User: What is the target?

Advisor: NirD, the small subunit of a bacterial nitrite reductase. The site is a patch of strands and flanking loops, with a hydrophobic middle and charged edges. None of these binders has been made or tested, so structures and binding effects alike are predictions.

User: The target sequence is: MNAVVSESNDWLEIGKIEDIPKLGSRVVKRAEGDIAIFRNSDNEVFALLNRCPHKGGPLSEGIVYGKTVTCPMHNWCLGLNNGEAVAPDEGCTPTYPIKIEGEKVFLSLQQQNDCEAETE

The starting nanobody is: EVQLVESGGGLVQAGGSLRLFCAASGFTVSNYYMAWLRQAPGKRREWVALILIDGRTYYADSVKDRFTISRDNAKNTVSLQMNSLKPEDTAIYFCARLSDDERPLWGQGTQVTVSS

Backbone model:
Amino acid sequence: MNAVVSESNDWLEIGKIEDIPKLGSRVVKRAEGDIAIFRNSDNEVFALLNRCPHKGGPLSEGIVYGKTVTCPMHNWCLGLNNGEAVAPDEGCTPTYPIKIEGEKVFLSLQQQNDCEAETE
Amino acid sequence: EVQLVESGGGLVQAGGSLRLFCAASGFTVSNYYMAWLRQAPGKRREWVALILIDGRTYYADSVKDRFTISRDNAKNTVSLQMNSLKPEDTAIYFCARLSDDERPLWGQGTQVTVSS
Repeated sequence: MNAVVSESNDWLEIGKIEDIPKLGSRVVKRAEGDIAIFRNSDNEVFALLNRCPHKGGPLSEGIVYGKTVTCPMHNWCLGLNNGEAVAPDEGCTPTYPIKIEGEKVFLSLQQQNDCEAETE
Repeated sequence: EVQLVESGGGLVQAGGSLRLFCAASGFTVSNYYMAWLRQAPGKRREWVALILIDGRTYYADSVKDRFTISRDNAKNTVSLQMNSLKPEDTAIYFCARLSDDERPLWGQGTQVTVSS
């Protein structure tokens, strides 16, 4: 009898919520691709690959508002909760789970959405 | 037609004050996040102030306690009161309409020059 269990929720403590600028971000550097950690005005925290699907610009340089971040290179913006470009634009970037316990921020490297990054 | 028009820029001496205005047409400002941004020569556009739909306001650290964003729903305008101006505040200032559902809308900008 085979049981298939799909889980890899190793939570990485990446700091405190106060380490993330309000209406801004911090970057977790990785060889596999940097992850931007965003904080909005309501102290909600989101994690996205730090790469706009349009030409690859770093989302960490965008303006954060509501549940959205602007692309720094063009008038694109992406939903922080799903990584998808706001219509009429089409595209996505990977998102990653965030867990808040007290003041501590935990990141999972298990990609949350179904977005496939463009290969070169 | 939907547009934003900034006004009120000009030349001012350091320590002085200036009030910028952003007139909106084709939409109601209180239904959107409204923001002021600025772009100094050779630098990227940076946010300065944000007013949320519910009226809460936020400021970049560099202008906090010197600048005040406000909204006049009767005139359908957003303004930026700038006090204690410094030469590093010299920039083109832009008004922006932001939402979770639509691309940002920007005005053409108004020049602010602060001399020492």

Numbering is sequential along each chain. How do they meet?

Advisor: The binder's CDR3 runs along target Y65 to T68 and reaches D89, CDR1 meets Y65 and G66, and CDR2 faces K22, L23, S41 and D42. The framework covers target L23 and I63. Each variant is compared with the template, the best design so far. Mutated residues are always the binder's, and their contact partners the target's.

User: In CDR3, S99 makes a backbone hydrogen bond to target Y65, and P104 grazes Y65, T70, N75 and C77. Briefly: S99F+P104S and binding?

Advisor: Impairs it, by prediction. No reliable complex emerges. Added bulk or the loss of proline's rigidity may unsettle the loop.

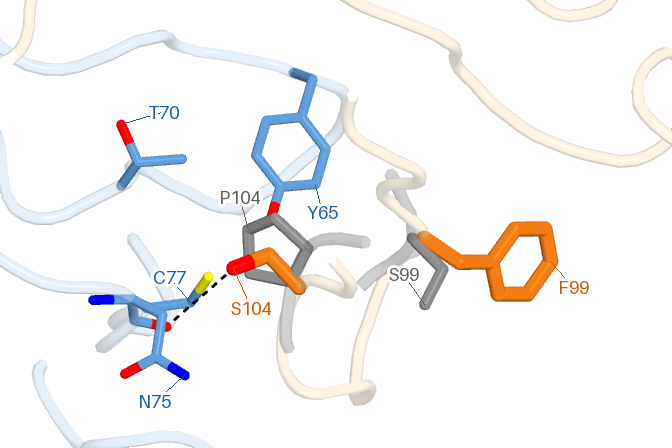
S99F+P104S near target Y65, T70, N75 and C77, with old side chains gray, new ones orange and target residues blue. Dashes in these pictures mark polar contacts in a single prediction; the discussion ignores those that don't recur across predictions.

User: L52 in CDR2 brushes target S41, and L98 in CDR3 rests against Y65. Assume L52Q+L98I were introduced. Is binding predicted to drop?

Advisor: Yes, sharply, and the binder's placement becomes uncertain. Isoleucine branches closer to the backbone than leucine and may fit poorly, though L52Q could contribute.

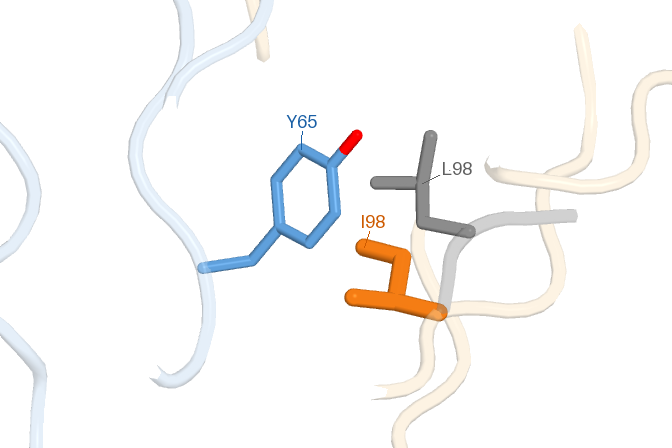
L98I beside target Y65.

User: S30 in CDR1 has no stable contact. D100 in CDR3 leans on target K67 and hydrogen-bonds to its backbone and to T68. Is S30R+D100E a weaker or stronger partner?

Advisor: Stronger, the prediction suggests, so it becomes the template. E100 keeps both bonds and lies against Y65 and G66 instead of K67. Binder L98 gains I63, while Y33 loses G66. R30 finds no steady partner, so glutamate's extra reach is the likelier cause, though it isn't isolated.

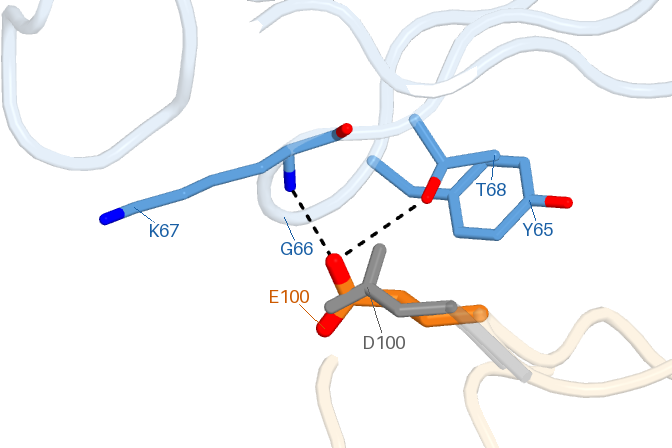
D100E with target Y65, G66, K67 and T68.

User: L98 now touches target I63 and Y65, while D101 in CDR3 skims V86 and A87. Briefly: L98P+D101Y and binding?

Advisor: Greatly impairs it in the prediction, leaving no dependable arrangement. Proline removes much of a hydrophobic side chain and constrains the backbone, which could distort CDR3.

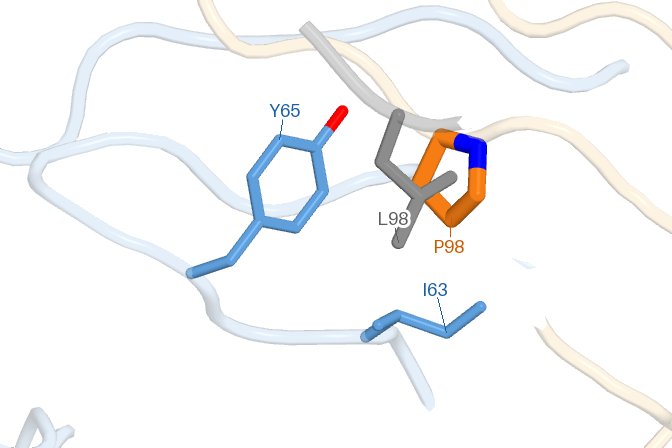
L98P near target I63 and Y65.

User: Y58 in CDR2 covers target K22, L23 and S41, and E100 bonds to K67 and T68. With Y58F+E100D, is binding predicted to drop?

Advisor: Yes, it's predicted to drop. F58 retains only S41. D100 keeps its bonds but leaves Y65 and G66, and binder L98 loses I63, although R103 gains N75. The shorter acid may seat the loop less snugly.

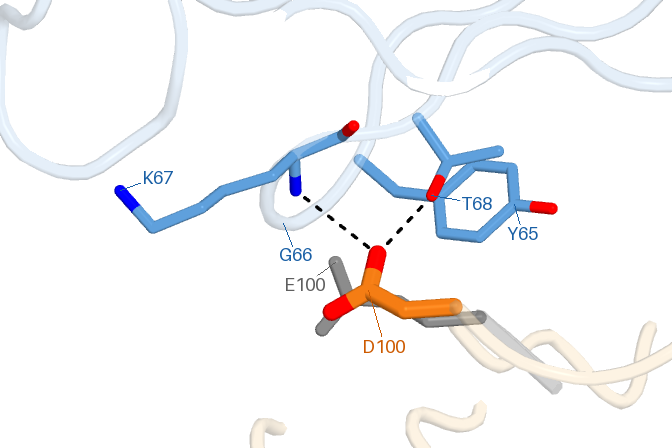
E100D with target Y65, G66, K67 and T68.

User: Y33 in CDR1 sits against target Y65, and L52 is just within reach of S41. Is Y33E+L52T a weaker or stronger partner?

Advisor: Much weaker, it appears from the prediction, with no trustworthy pose. Replacing an aromatic neighbor of Y65 with a charge is a plausible cause.

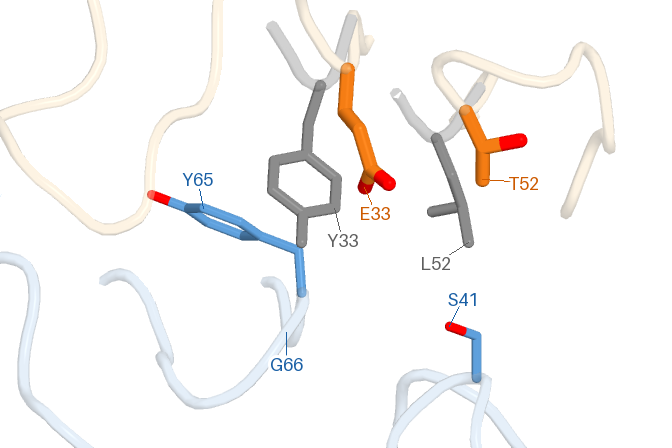
Y33E+L52T near target S41, Y65 and G66.

User: Y58 meets target K22, L23 and S41, and D101 lightly touches V86 and A87. Briefly: Y58F+D101T and binding?

Advisor: Improves it, as predicted, and both mutations enter the template. F58 holds all three contacts, so the hydroxyl seems dispensable, which points toward E100D in the earlier pairing. T101 stays peripheral. Shedding a charge beside nonpolar residues might help, but the contacts don't explain the gain.

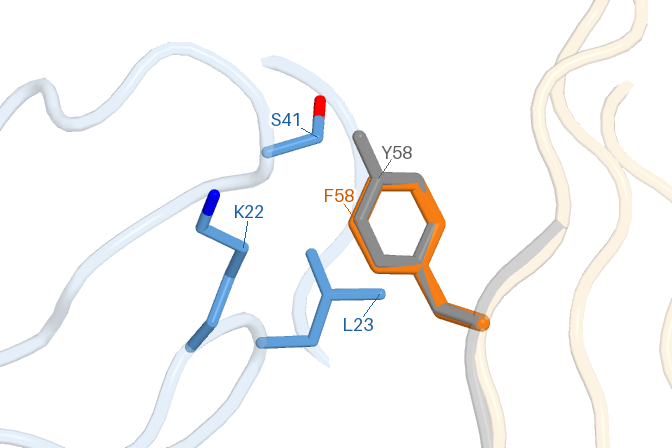
Y58F with target K22, L23 and S41.

User: L98 contacts target I63 and Y65, and E100 bonds to K67 and T68. Assume L98I+E100K. Is binding predicted to drop?

Advisor: Yes, steeply, and no convincing complex forms. Lysine cannot accept hydrogen bonds as a carboxylate does, and it brings positive charge near K67. L98I may add to the loss.

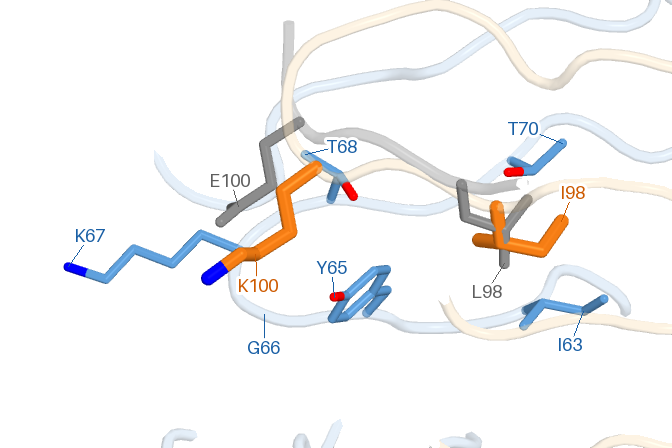
L98I+E100K near target I63, Y65 to T68, and T70.

User: Y33 and E100 both touch target Y65, with E100 also engaging G66 to T68. Is Y33I+E100T weaker or stronger?

Advisor: Far weaker, by prediction. Both new residues contact Y65, but T100 loses G66 and both hydrogen bonds. Threonine is probably too short to replace the acid.

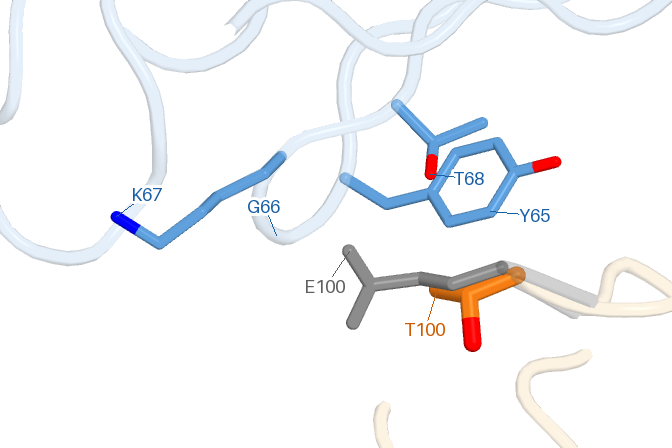
E100T with target Y65, G66, K67 and T68.

User: Take the same two residues and their contacts. Briefly: Y33N+E100I and binding?

Advisor: A severe predicted loss, with the pose unresolved. Isoleucine's side chain cannot hydrogen-bond, and asparagine offers Y65 little nonpolar surface. Either could matter.

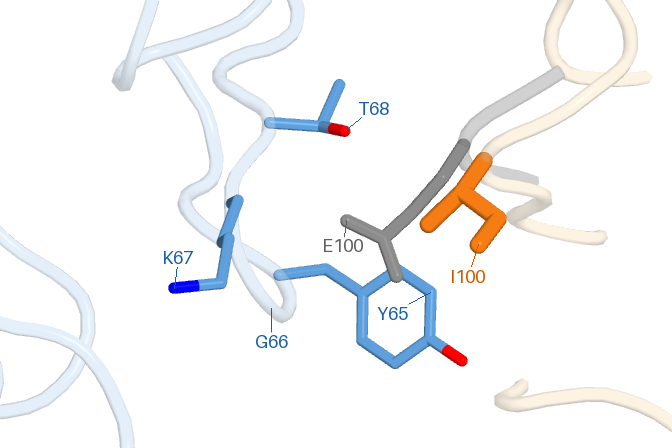
E100I near target Y65, G66, K67 and T68.

User: L50 in CDR2 grazes target L23, V64 and Y65, while F58 covers K22, L23 and S41. With L50F+F58V, is binding predicted to drop?

Advisor: Yes, predicted to drop. F50 settles against L23, I63 and Y65, but V58 keeps only L23, and binder W47 loses I63. Valine seems too small for the patch, and F50 may crowd its neighbors.

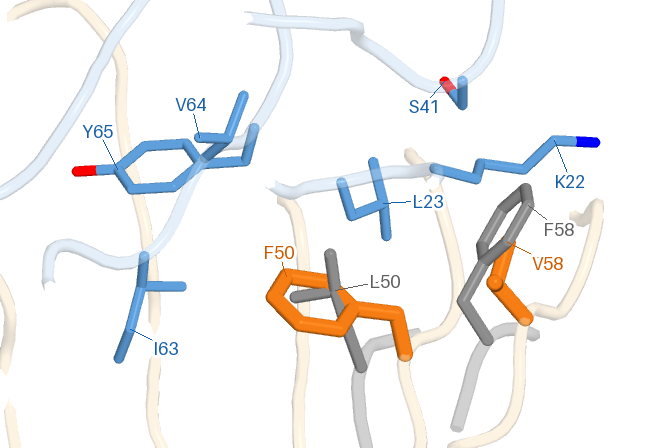
L50F+F58V with target K22, L23, S41, I63, V64 and Y65.

User: E100 bonds to target K67 and T68, and its CDR3 neighbor E102 skims C77 and V86. Is E100T+E102S weaker or stronger?

Advisor: Much weaker, the prediction indicates. S102 remains marginal, while T100 again keeps only Y65. Seeing this with Y33 intact strengthens the case for those hydrogen bonds.

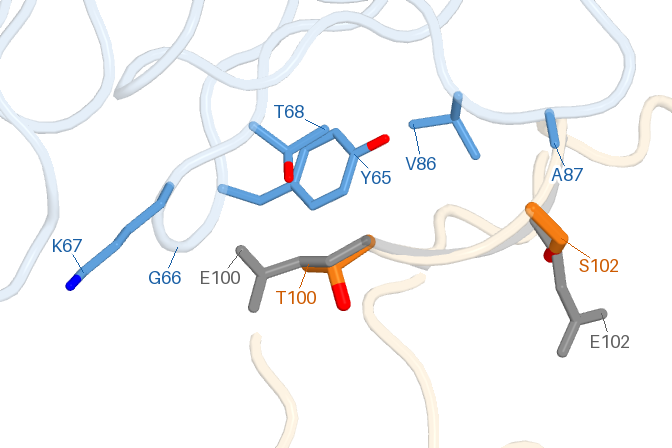
E100T+E102S with target Y65 to T68, V86 and A87.

User: S99 has its backbone bond to target Y65. R103 in CDR3 lies against P88 and forms a salt bridge with D89. Briefly: S99F+R103H and binding?

Advisor: Strongly impairs it, by prediction. H103 keeps P88 but makes only a hydrogen bond to D89. F99 loses the Y65 bond and E100 its T68 bond, although binder R44 gains P58. A shifted loop and the missing ion pair may both count.

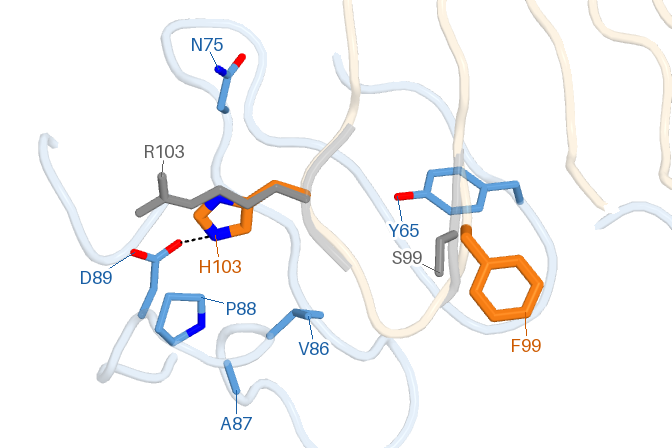
S99F+R103H with target Y65, N75 and V86 to D89.

User: L50 only brushes target L23, V64 and Y65, as T101 does V86 and A87. Assume L50M+T101Y. Is binding predicted to drop?

Advisor: No, it's predicted to rise, and this becomes the template. M50 nestles against L23 and Y65, though binder L98 loses I63. Y101 stays at the fringe. Flexible methionine plausibly fills the hydrophobic space better, but the credit can't be divided.

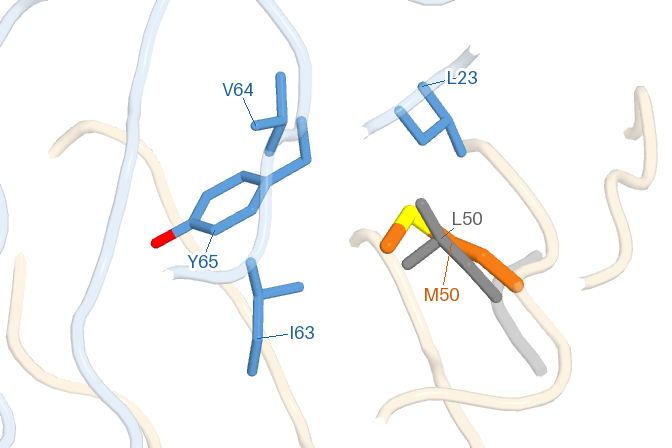
L50M with target L23, I63, V64 and Y65.

User: R56 in CDR2 forms a salt bridge with target D42, and S99 bonds to Y65. Is R56K+S99M weaker or stronger?

Advisor: Weaker, as modelled. K56 finds no lasting partner, perhaps lacking arginine's reach, and M99 loses the backbone bond. Binder Y101 gains T68, G79 and N81, but E100 loses Y65 and T68, and P104 loses C77, suggesting a displaced CDR3.

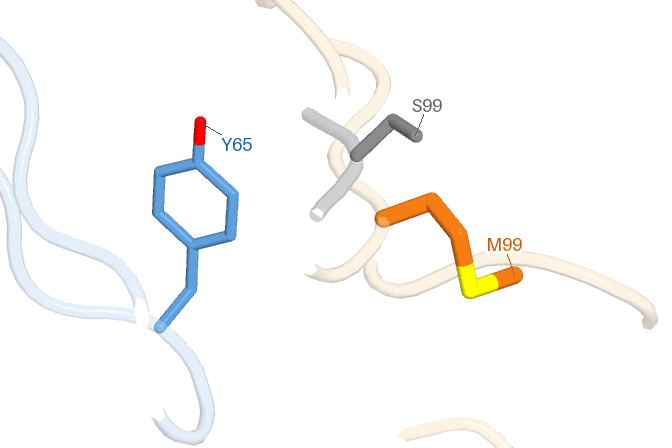
S99M beside target Y65.

User: L98 rests on target Y65, and S99 bonds to it. Briefly: L98V+S99Y and binding?

Advisor: Impairs it heavily, the prediction says. V98 still touches Y65, but the backbone bond moves from position 99 to binder E102. M50 loses Y65, E100 loses T68 and P104 loses C77. New contacts with P58 and V86 apparently can't offset the rearrangement.

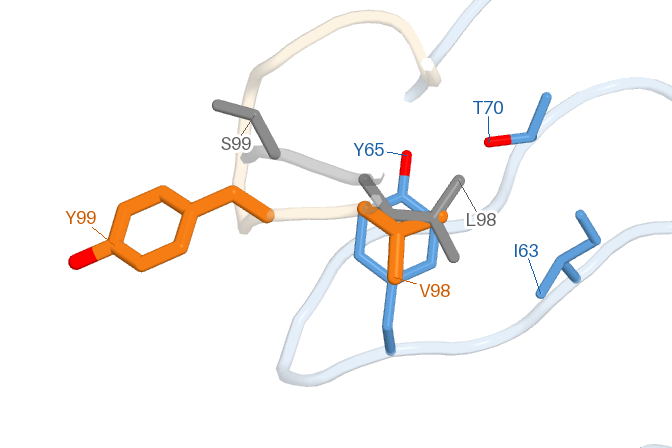
L98V+S99Y with target I63, Y65 and T70.

User: S99 and E100 together hold target Y65 to T68. With S99L+E100D, is binding predicted to drop?

Advisor: Yes, predicted to fall. D100 keeps both hydrogen bonds but leaves Y65, L99 loses its backbone bond, and P104 loses C77. Binder Y33 gains G66, and Y101 gains T68 and G79. Again, a larger residue at 99 seems to push the backbone out of place.

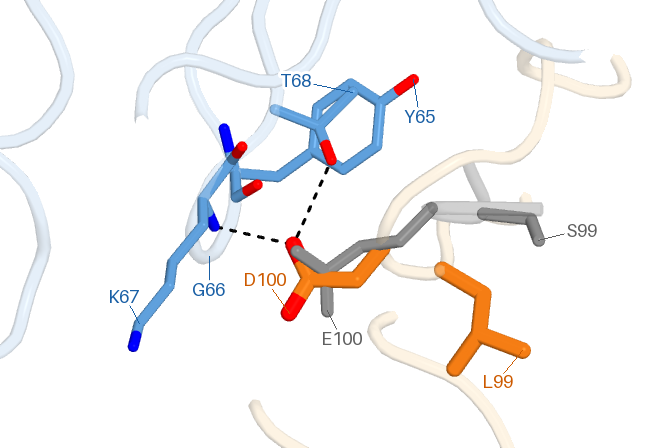
S99L+E100D with target Y65, G66, K67 and T68.

User: Which design is best overall?

Advisor: The one carrying S30R+L50M+Y58F+D100E+D101Y. It is predicted to bind far better than the start, with a confidently modelled interface.

Its sequence is: EVQLVESGGGLVQAGGSLRLFCAASGFTVRNYYMAWLRQAPGKRREWVAMILIDGRTFYADSVKDRFTISRDNAKNTVSLQMNSLKPEDTAIYFCARLSEYERPLWGQGTQVTVSS

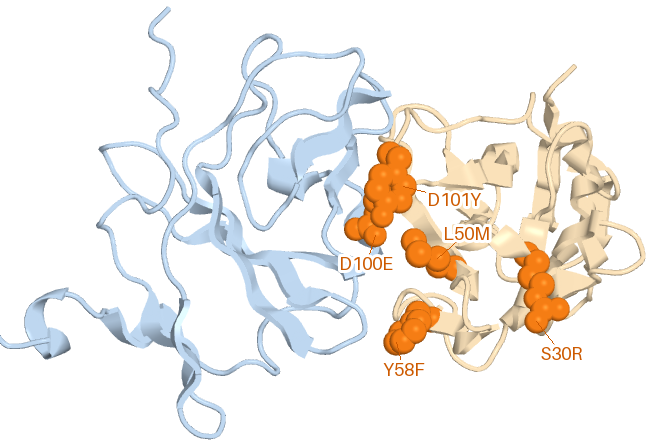
The whole final complex, with the target pale blue, the binder pale orange and side chains differing from the start as orange spheres.

User: What does this target want from a binder?

Advisor: The predictions favor surrounding target Y65 with binder Y33, M50 and L98, with a small serine at 99 allowing the backbone bond. They favor glutamate at 100 for target K67 and T68, an aromatic ring at 58 over K22, L23 and S41, and arginines at 56 and 103 for D42 and D89. Binder P104 lies against T70, N75 and C77. In the unmutated framework, L37, W47 and W106 cover target I63, L23 and P72, while R44 pairs with E61. Position 101 looks more permissive.

They disfavor bulk at 99, nonacidic residues at 100, isoleucine, valine or proline at 98, and losing the ring at 33 or 58. Because every variant pairs two mutations, these single-position preferences remain inferences.